# Fitting a minibinder to a DUF1834 family protein

A protein surface that mixes hydrocarbon with charge poses two problems at once: a binder must cover the nonpolar side chains, and it must do so without stranding the polar groups among them. The target here, a DUF1834 family protein from an Acetobacteraceae bacterium, presents such a surface where a helix lies beside strands and their connecting loops. All structures and binding effects described below are computed predictions, not measurements.

Target sequence: MSLSENSAVSSAVPFLSLSPSESEIYQAVGDWISAVLGDGFNVIQGQQNQSPPPLNCFVTMVISNKERLATNGRHYTPDQKMVISDSSLFTIQVACVGKGSGEAISTLKTLWRDLSCCQFFIENLPSCAPVSSDNPVQEVLTTAENQYENRWSVGLRLNVLTEITLNQDSFSEIHLTTLST

Starting binder sequence: NSDEPVEIKLKRAEFELMYEFLQRELYEFLQRNGGELSEEDNRIYFLYFQIYAKFYKVMKKLNQ

Here is the predicted structure of the unmutated complex.
């Protein structure tokens, strides 16, 4: 008896791929931040895990908002696979913490709106386009020692075209068409 | 079919002129929207971005 392991055999939606994933978005944004700020800041995704906390200056990033821009699109590839597309505006909330954080956040805000950022995404994740950046906001954190630690944050807006490619054999049999025919 | 590709041949100088124009238009779009973008502006921006990406990739090859 040969059985598939715990594969997604009973999945209701048999898609072939989803692009880009949130992981890919975080990787591209993190790589861009590292390229802009250099070795002075340690870039981490969102929430702290069980790793030791950063001791010096660091940058966090989290997708804080997804806003739908249009009704989903549909098209077929030349090999007859169906692609469903979703156009959304993501906000990546980026925070710089520590010495130099105000200058770092201002640099990120400014360069997000530069052609070099567009070129970076074209080369690394072309389904995403940087659009706009919010004004930075300062938050002064008080440590247990009544020390103040500067935290500067900014919303970076990213236009994301998500595409889901579906198995054509499954959907050609179902004919997921509109009622107008 | 509106999705069919269209091919056009450009001399190097024509291509570079269009490349510079696309860069300027995309940059100006990025700078003038300090606030929120409408849905139409986001769609137009992404079209410019996609066109620019094609020219950028060709320009990189030409500069190799």
């Amino acid at each position: 008896m040969s059985l598939s392991e715990n594969s997604a055999v009973s999945s209701a939606v048999p898609f072939l791929s989803l692009s880009p994933s949130e992981s890919e978005i975080y990787q591209a944004v993190g790589d861009w931040i590292s390229a802009v700020l250099g070795d002075g800041f340690n870039v981490i995704q969102g929430q702290q895990n069980q790793s030791p906390p950063p001791l010096n200056c660091f940058v966090t990033m989290v997708i804080s908002n997804k806003e739908r821009l249009a009704t989903n699109g549909r098209h077929y590839t030349p090999d007859q696979k169906m692609v469903i597309s979703d156009s959304s505006l993501f906000t990546i909330q980026v925070a710089c913490v520590g010495k130099g954080s105000g200058e770092a956040i201002s640099t990120l805000k400014t360069l997000w709106r530069d052609l070099s950022c567009c070129q970076f995404f074209i080369e690394n994740l072309p389904s995403c386009a940087p659009v706009s950046s919010d004004n930075p906001v300062q938050e002064v954190l008080t440590t247990a020692e009544n020390q103040y630690e500067n935290r500067w944050s900014v919303g970076l807006r990213l236009n994301v075209l998500t595409e889901i490619t579906l198995n054509q054999d499954s959907f050609s049999e179902i004919h997921l068409t509109t009622l107008s025919t | 079919n509106s999705d069919e590709p269209v091919e056009i041949k450009l001399k190097r100088a024509e291509f570079e002129l269009m490349y510079e124009f696309l860069q300027r238009e995309l940059y100006e779009f990025l700078q003038r929207n300090g606030g929120e973008l409408s849905e139409e502006d986001n769609r137009i921006y992404f079209l410019y971005f996609q066109i620019y990406a094609k020219f950028y990739k060709v320009m990189k090859k030409l500069n190799q």

The binder has 64 residues, so every higher residue number belongs to the target. Its first helix starts out against target Arg113, Leu115 and Cys118, while its second runs from Leu69 past Val131 to Ile122 and Glu123. Each round applies a set of swaps to the working design, the best found so far.

## Round 1: L30I + Q50M + A53E

L30I + Q50M + A53E is flagged for a predicted loss of affinity. In the first helix, binder Leu30 touches target Arg113, Cys118 and Val131, and its backbone hydrogen-bonds to Arg113. Isoleucine, which branches closer to the backbone, loses that bond and Val131. Met50 finds no steady partner, and Glu53 brings a charge against nonpolar Ile122 and Pro126. Either poorer fit or misplaced charge could be responsible. The starting design stays.

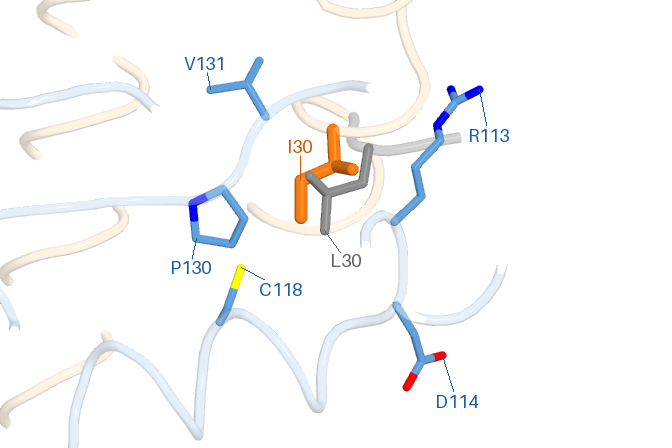
L30I is shown with the old side chain in gray, the new one in orange, and target residues including Arg113, Cys118 and Val131 in blue. In every panel, a dashed line is a polar contact in that particular model; only those that persist from model to model count as bonds in the text.

## Round 2: N33E + E39K

N33E + E39K is predicted to make a tighter binder. Binder Asn33, in the loop between the helices, only grazes target Arg113, whereas glutamate forms a salt bridge with it. In the second helix, Lys39 keeps its predecessor's contact with Leu69 and adds a hydrogen bond to the backbone of Arg68. A positive charge may also suit nearby Glu67. Either swap could supply the gain, and both enter the working design.

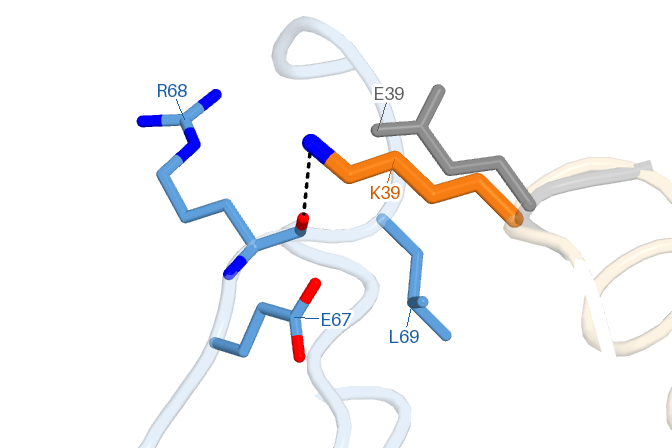
E39K is shown with target Glu67, Arg68 and Leu69.

## Round 3: N1M + R32M

The N1M + R32M variant seems, in the model, to bind about as strongly as the working design. Binder position 1 has no steady target contact, and loop position 32 only skims the surface with either side chain. New contacts elsewhere, including binder Arg43 against target Ala70, bring no evident benefit. Neither swap is kept.

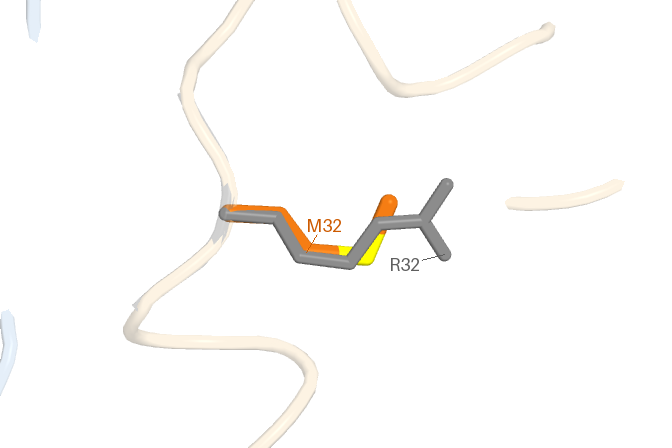
R32M is shown with no target residue close enough to draw.

## Round 4: Q31F + K39Q + F49W

Under Q31F + K39Q + F49W, predicted binding is far worse. Binder Phe49, in the second helix, sits among target Cys118, Ile122, Cys128 and Ala129. Tryptophan retains these, reaches Phe121 and Pro130, and hydrogen-bonds to the Pro126 backbone. However, Phe31 loses the hydrogen bonds between Gln31 and target Arg113, and binder Leu26 leaves Leu115. Gln39 preserves lysine's contacts without its charge.

The lost bonds may outweigh the added packing, or the larger ring may crowd its site. Either way, extra contacts at one position do not guarantee improvement, and the swaps are dropped.

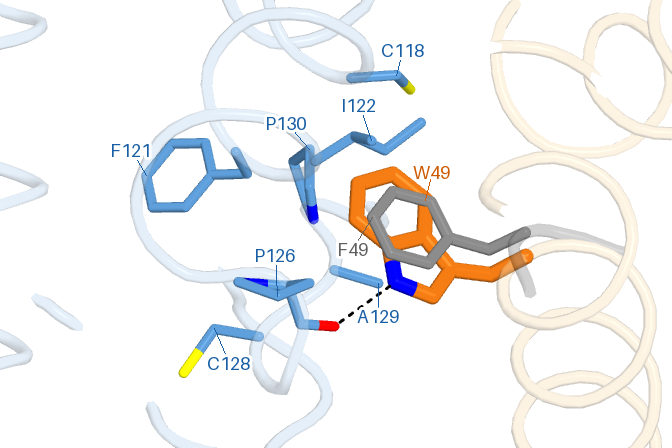
F49W is shown among target Cys118, Phe121, Ile122, Pro126, Cys128, Ala129 and Pro130.

## Round 5: K39W + N42K + F46S

The prediction for K39W + N42K + F46S points to lower affinity. Binder Phe46 spans target Ser127, Ala129, Asn159 and Leu161, while serine scarcely reaches Asn159. Trp39 lies against Leu69 and Ala70, and Lys42 gains a salt bridge with Glu67, though the backbone bond from position 42 to Asn159 disappears. Uncovering the surface beneath the phenyl ring plausibly costs more than the new contacts return. The working design stands.

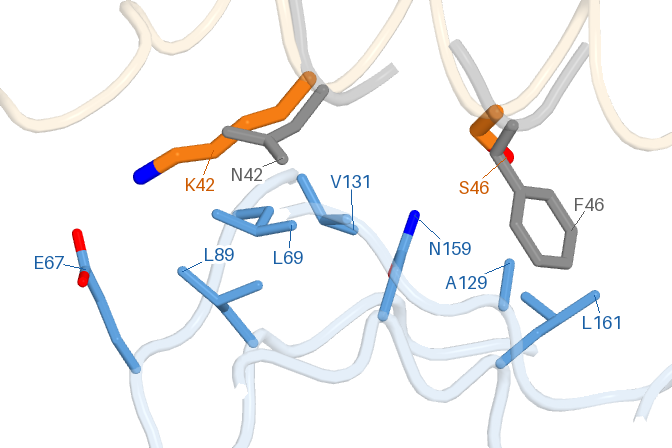
N42K and F46S are shown with target residues including Glu67, Leu69, Ala129, Asn159 and Leu161.

## Round 6: Y45F + K57D

Y45F + K57D is expected to leave binding neither tighter nor looser. Without its hydroxyl, the ring at binder position 45 loses a hydrogen bond to the target's Pro130 backbone and contact with Ala129, but still rests on Pro130 and Val131. Asp57 largely withdraws from Ile122, which lysine touches. The hydroxyl appears dispensable, perhaps because its bond only repays the cost of removing it from water. Neither swap is adopted.

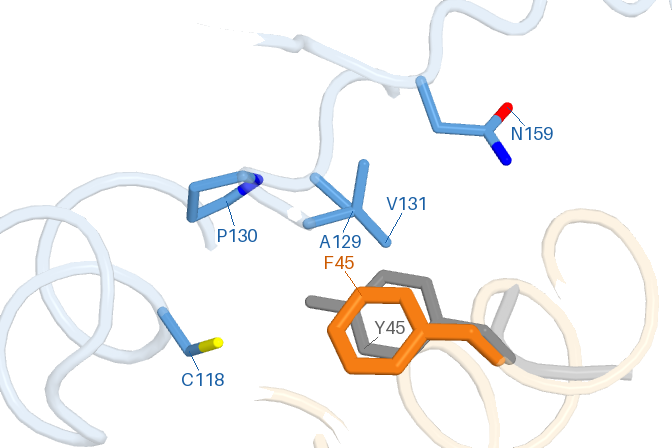
Y45F is shown with target residues including Ala129, Pro130 and Val131.

## Round 7: Y45L + Y56V

The Y45L + Y56V variant is predicted to bind far less strongly than the working design. Binder Leu45 retains only Val131 of tyrosine's partners. Farther along the second helix, Tyr56 lies across target Gln119, Ile122 and Glu123 and hydrogen-bonds to Glu123, whereas valine hardly reaches this surface. Together with round 6, this suggests that aromatic reach matters at one or both positions. Both tyrosines stay.

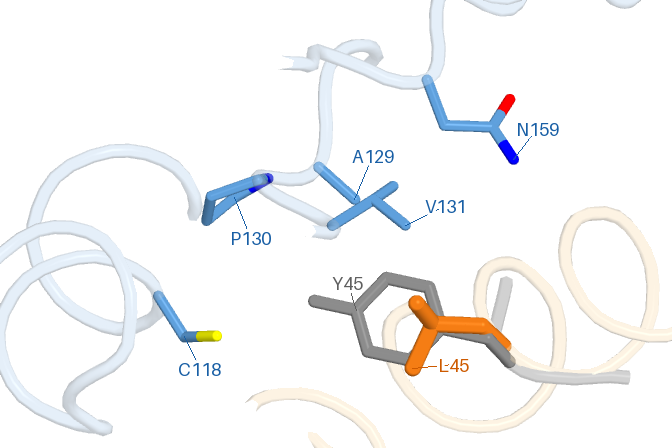
Y45L is shown near target Cys118, Ala129, Pro130, Val131 and Asn159.

## Round 8: L37I + Y52F + Y56W

With L37I + Y52F + Y56W, modelled binding is worse. Both new rings preserve the old packing, but binder Phe52 cannot make tyrosine's hydrogen bond to target Gln119, and Trp56 loses the one to Glu123. Loop residue 37 remains marginal, and binder Lys57 slips off Ile122. Hydroxyls may therefore be worth more along this polar stretch of target helix than at position 45, although neither is tested alone. The swaps are discarded.

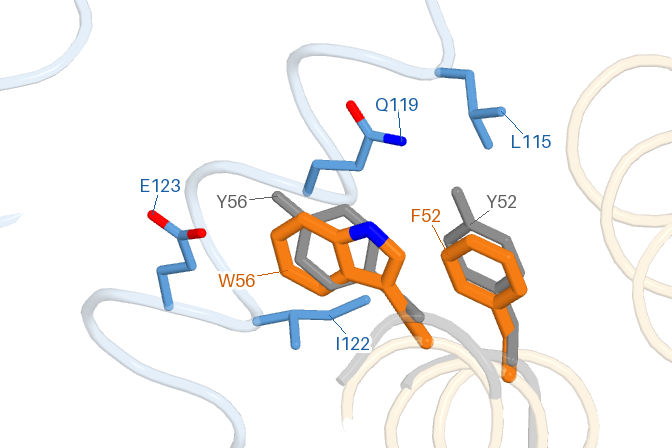
Y56W and Y52F are shown with target Leu115, Gln119, Ile122 and Glu123.

## Round 9: F29L + K39E

F29L + K39E registers as a computed loss of affinity. Binder position 29 only brushes target Val131 before and after. Returning position 39 to glutamate keeps the Leu69 contact but removes the hydrogen bond to the Arg68 backbone and puts a negative charge near Glu67. This supports a role for lysine in round 2, though F29L may share the blame. Phe29 and Lys39 remain.

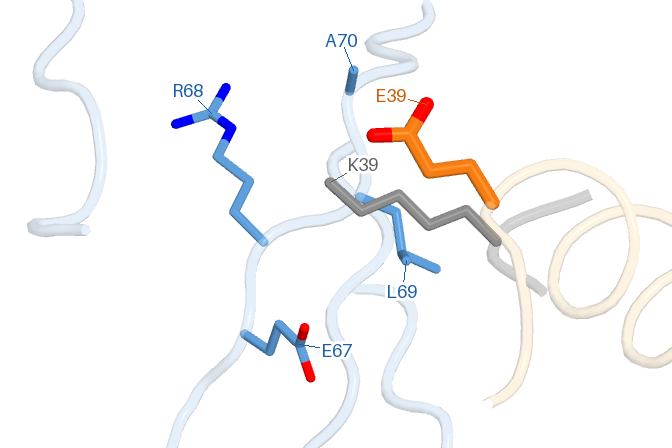
K39E is shown with target Glu67, Arg68, Leu69 and Ala70.

## Round 10: L30V + Y56W

L30V + Y56W is predicted to give a looser binder. In the working design, Leu30 nestles among target Arg113, Leu115, Cys118 and Val131. The shorter valine touches only Arg113 and lacks the backbone hydrogen bond to it. Trp56 again keeps its packing while losing the bond to Glu123. Both swaps remove interactions, so both may contribute, and neither is kept.

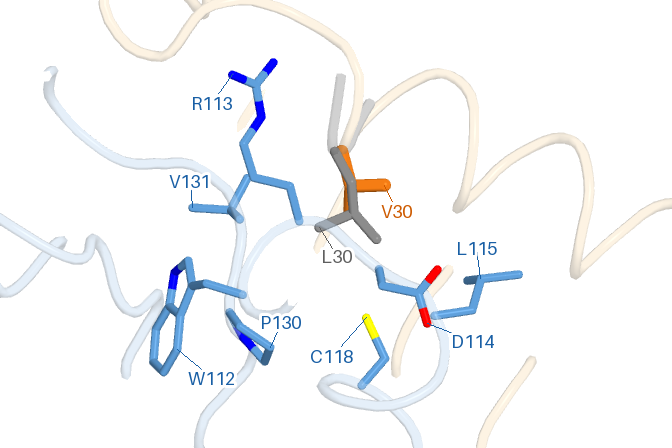
L30V is shown with target residues including Arg113, Leu115, Cys118 and Val131.

## Round 11: L30D + Y56R

The L30D + Y56R variant appears, by computation, to bind far more weakly. The binder cannot be placed reliably on the target, so no new contacts are available to explain the result. Chemically, aspartate would bring a charge into the largely nonpolar site of binder Leu30, and arginine would remove the ring that covers target Ile122. The working design is unchanged.

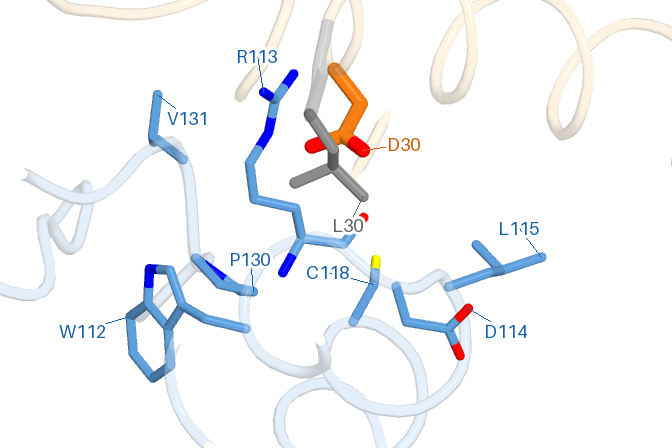
L30D is shown with target residues including Arg113, Asp114, Leu115 and Val131.

## Round 12: F49I + Y52T

Under F49I + Y52T, predicted binding is much worse. Binder Ile49 keeps target Cys118, Ile122 and Ala129 but misses Cys128, while Thr52 touches Ile122 without bonding to Gln119. Contacts in the first helix also suffer, as Gln23 leaves Leu115 and Leu30 leaves Val131. Both replacements are smaller, beta-branched and imperfectly suited to a helix, so they may alter how the whole binder sits despite some new contacts nearby. Neither goes forward.

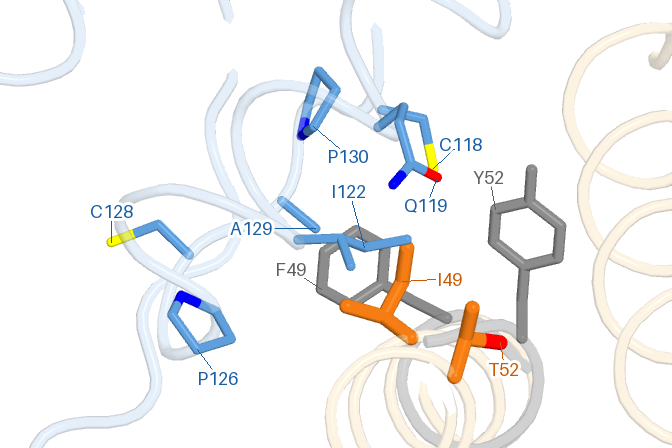
F49I and Y52T are shown with target residues including Cys118, Gln119, Ile122 and Cys128.

## Round 13: L30F + E33S

L30F + E33S is flagged for a predicted drop in affinity. Binder Phe30 keeps the backbone bond to target Arg113 but packs against Val131 alone. Ser33 gives up the salt bridge, and Gln31 loses its hydrogen bonds to the same arginine. A weakened network around Arg113 is a plausible cause, and extra bulk at position 30 buys no extra coverage. The swaps are set aside.

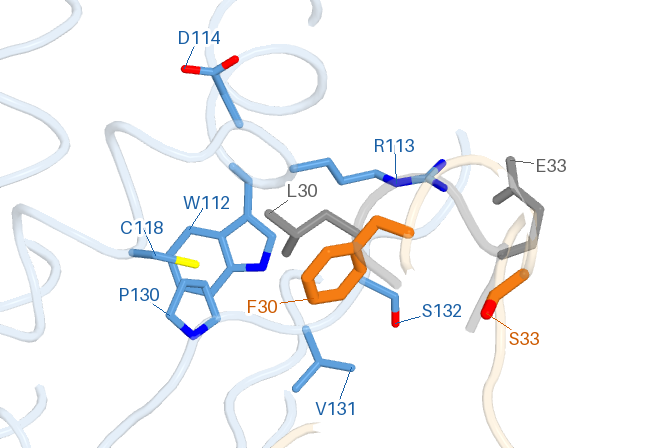
L30F and E33S are shown with target residues including Arg113, Cys118, Val131 and Ser132.

## Round 14: Q23E + Y45F

Q23E + Y45F likely makes the binder neither tighter nor looser, according to the model. In the first helix, Glu23 leans on target Leu115 as the similarly shaped glutamine does. Phe45 again holds Pro130 and Val131 without the hydrogen bond, strengthening the inference that the hydroxyl is optional. The working design retains Gln23 and Tyr45.

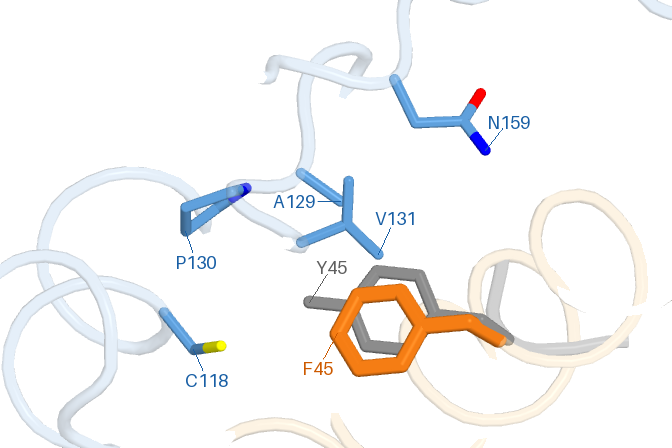
Y45F is shown beside target Cys118, Ala129, Pro130, Val131 and Asn159.

## Round 15: L30D + Q50P + Y56L

The L30D + Q50P + Y56L variant is expected to bind far less strongly. No trustworthy bound arrangement emerges, leaving only general chemistry as a guide. Binder Asp30 repeats the charge mismatch suspected in round 11, proline probably disrupts the second helix, and Leu56 lacks tyrosine's ring and hydroxyl. None of the swaps is retained.

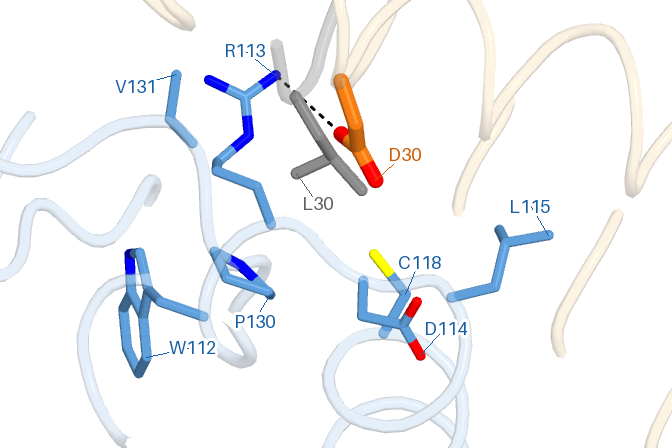
L30D is shown near target residues including Arg113, Leu115, Cys118 and Val131.

## Round 16: E33Q + K39Y

With E33Q + K39Y, computed binding is worse. Binder Gln33 has nearly the shape of glutamate but no charge, and the salt bridge to target Arg113 disappears. Tyr39 stays against Leu69 without bonding to the Arg68 backbone, and binder Asn42 loses its backbone bond to Asn159. Removing the interactions gained in round 2 probably explains the decline. Glu33 and Lys39 stay.

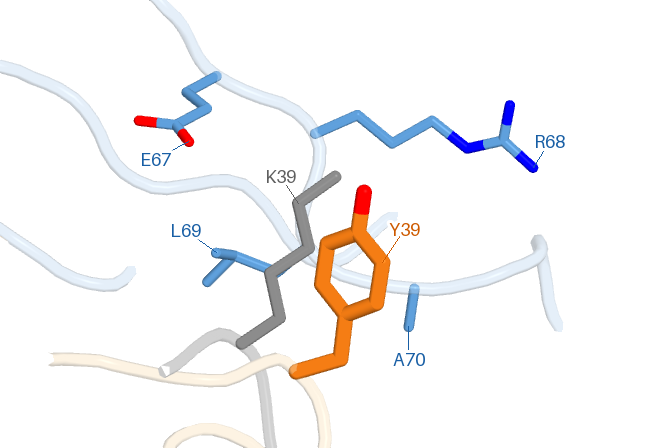
K39Y is shown with target Glu67, Arg68, Leu69 and Ala70.

## Round 17: Y27R + R32M + N42Y

The prediction for Y27R + R32M + N42Y points to higher affinity. Binder Tyr42 preserves asparagine's contact with target Leu69 and its backbone bond to Asn159, then extends to Leu89 and Val131 and hydrogen-bonds to Ser132. Arg27 settles against Leu115, whereas Tyr27 only skims Arg113 and Asp114. Binder Arg43 also gains contact with Ala70.

Met32 remains peripheral, and round 3 suggests that it adds little. Tyr42 offers an attractive explanation, with a ring for the nonpolar side chains and a hydroxyl for the serine, but its effect is not isolated. All three swaps enter the working design.

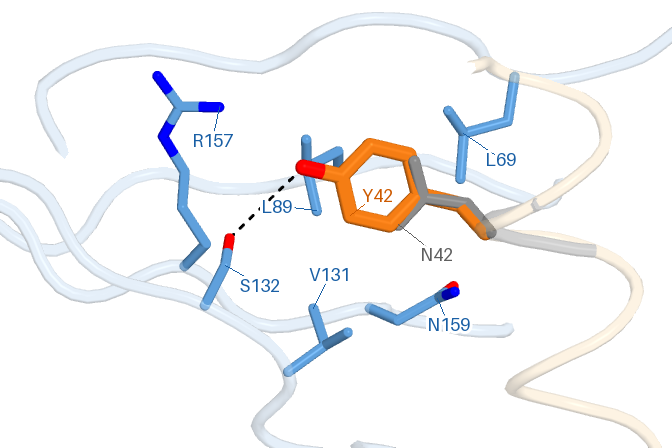
N42Y is shown with target Leu69, Leu89, Val131, Ser132, Arg157 and Asn159.

## Round 18: D3L + Q23E

D3L + Q23E is predicted to leave binding about as tight as before. Near the binder's amino terminus, Leu3 just grazes target Tyr76, where aspartate has no steady partner. Glu23 once more preserves the Leu115 contact. The interface changes little, and neither swap is kept.

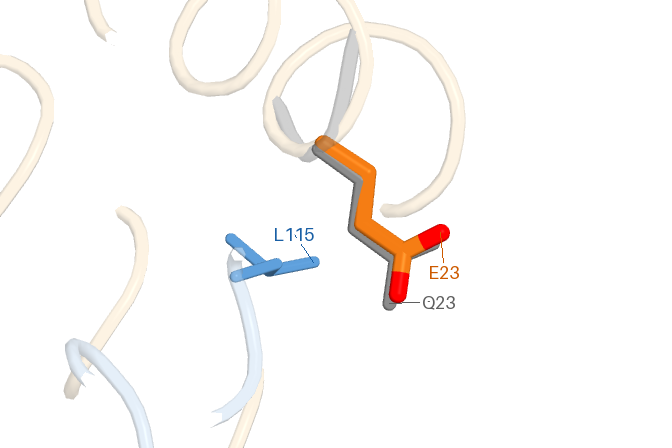
Q23E is shown with target Leu115.

## What this target wants from a binder

The best design overall comes from round 17 and carries Y27R + R32M + N33E + E39K + N42Y. It is predicted to bind far better than the starting design, and its interface is modelled with confidence.

Final binder sequence: NSDEPVEIKLKRAEFELMYEFLQRELREFLQMEGGELSKEDYRIYFLYFQIYAKFYKVMKKLNQ

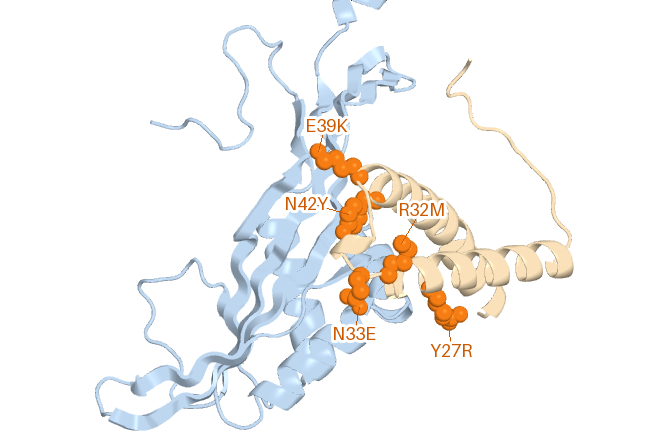
The whole final complex is shown with the target in pale blue, the binder in pale orange, and side chains that differ from the start as orange spheres.

Because the swaps come in groups, preferences at single positions remain inferences. The predictions favor an aromatic face on the binder's second helix, with Tyr42, tyrosine or phenylalanine at 45, and Phe46 covering the target's strands, and Phe49 lodged between Cys118, Ile122 and Cys128. Tyr52 and Tyr56 combine packing with hydrogen bonds to target Gln119 and Glu123. On the first helix, leucine appears to fit position 30 best.

Around this core, the predictions favor binder Gln31 and a negatively charged Glu33 facing target Arg113, and Lys39 reaching the Arg68 backbone. Positions 1, 3, 23, 32 and 57 appear to tolerate the swaps tried. The predictions argue against shrinking the aromatic residues, putting a charge or a different shape at position 30, placing proline within the second helix, and giving up the polar contacts at 31, 33 and 39.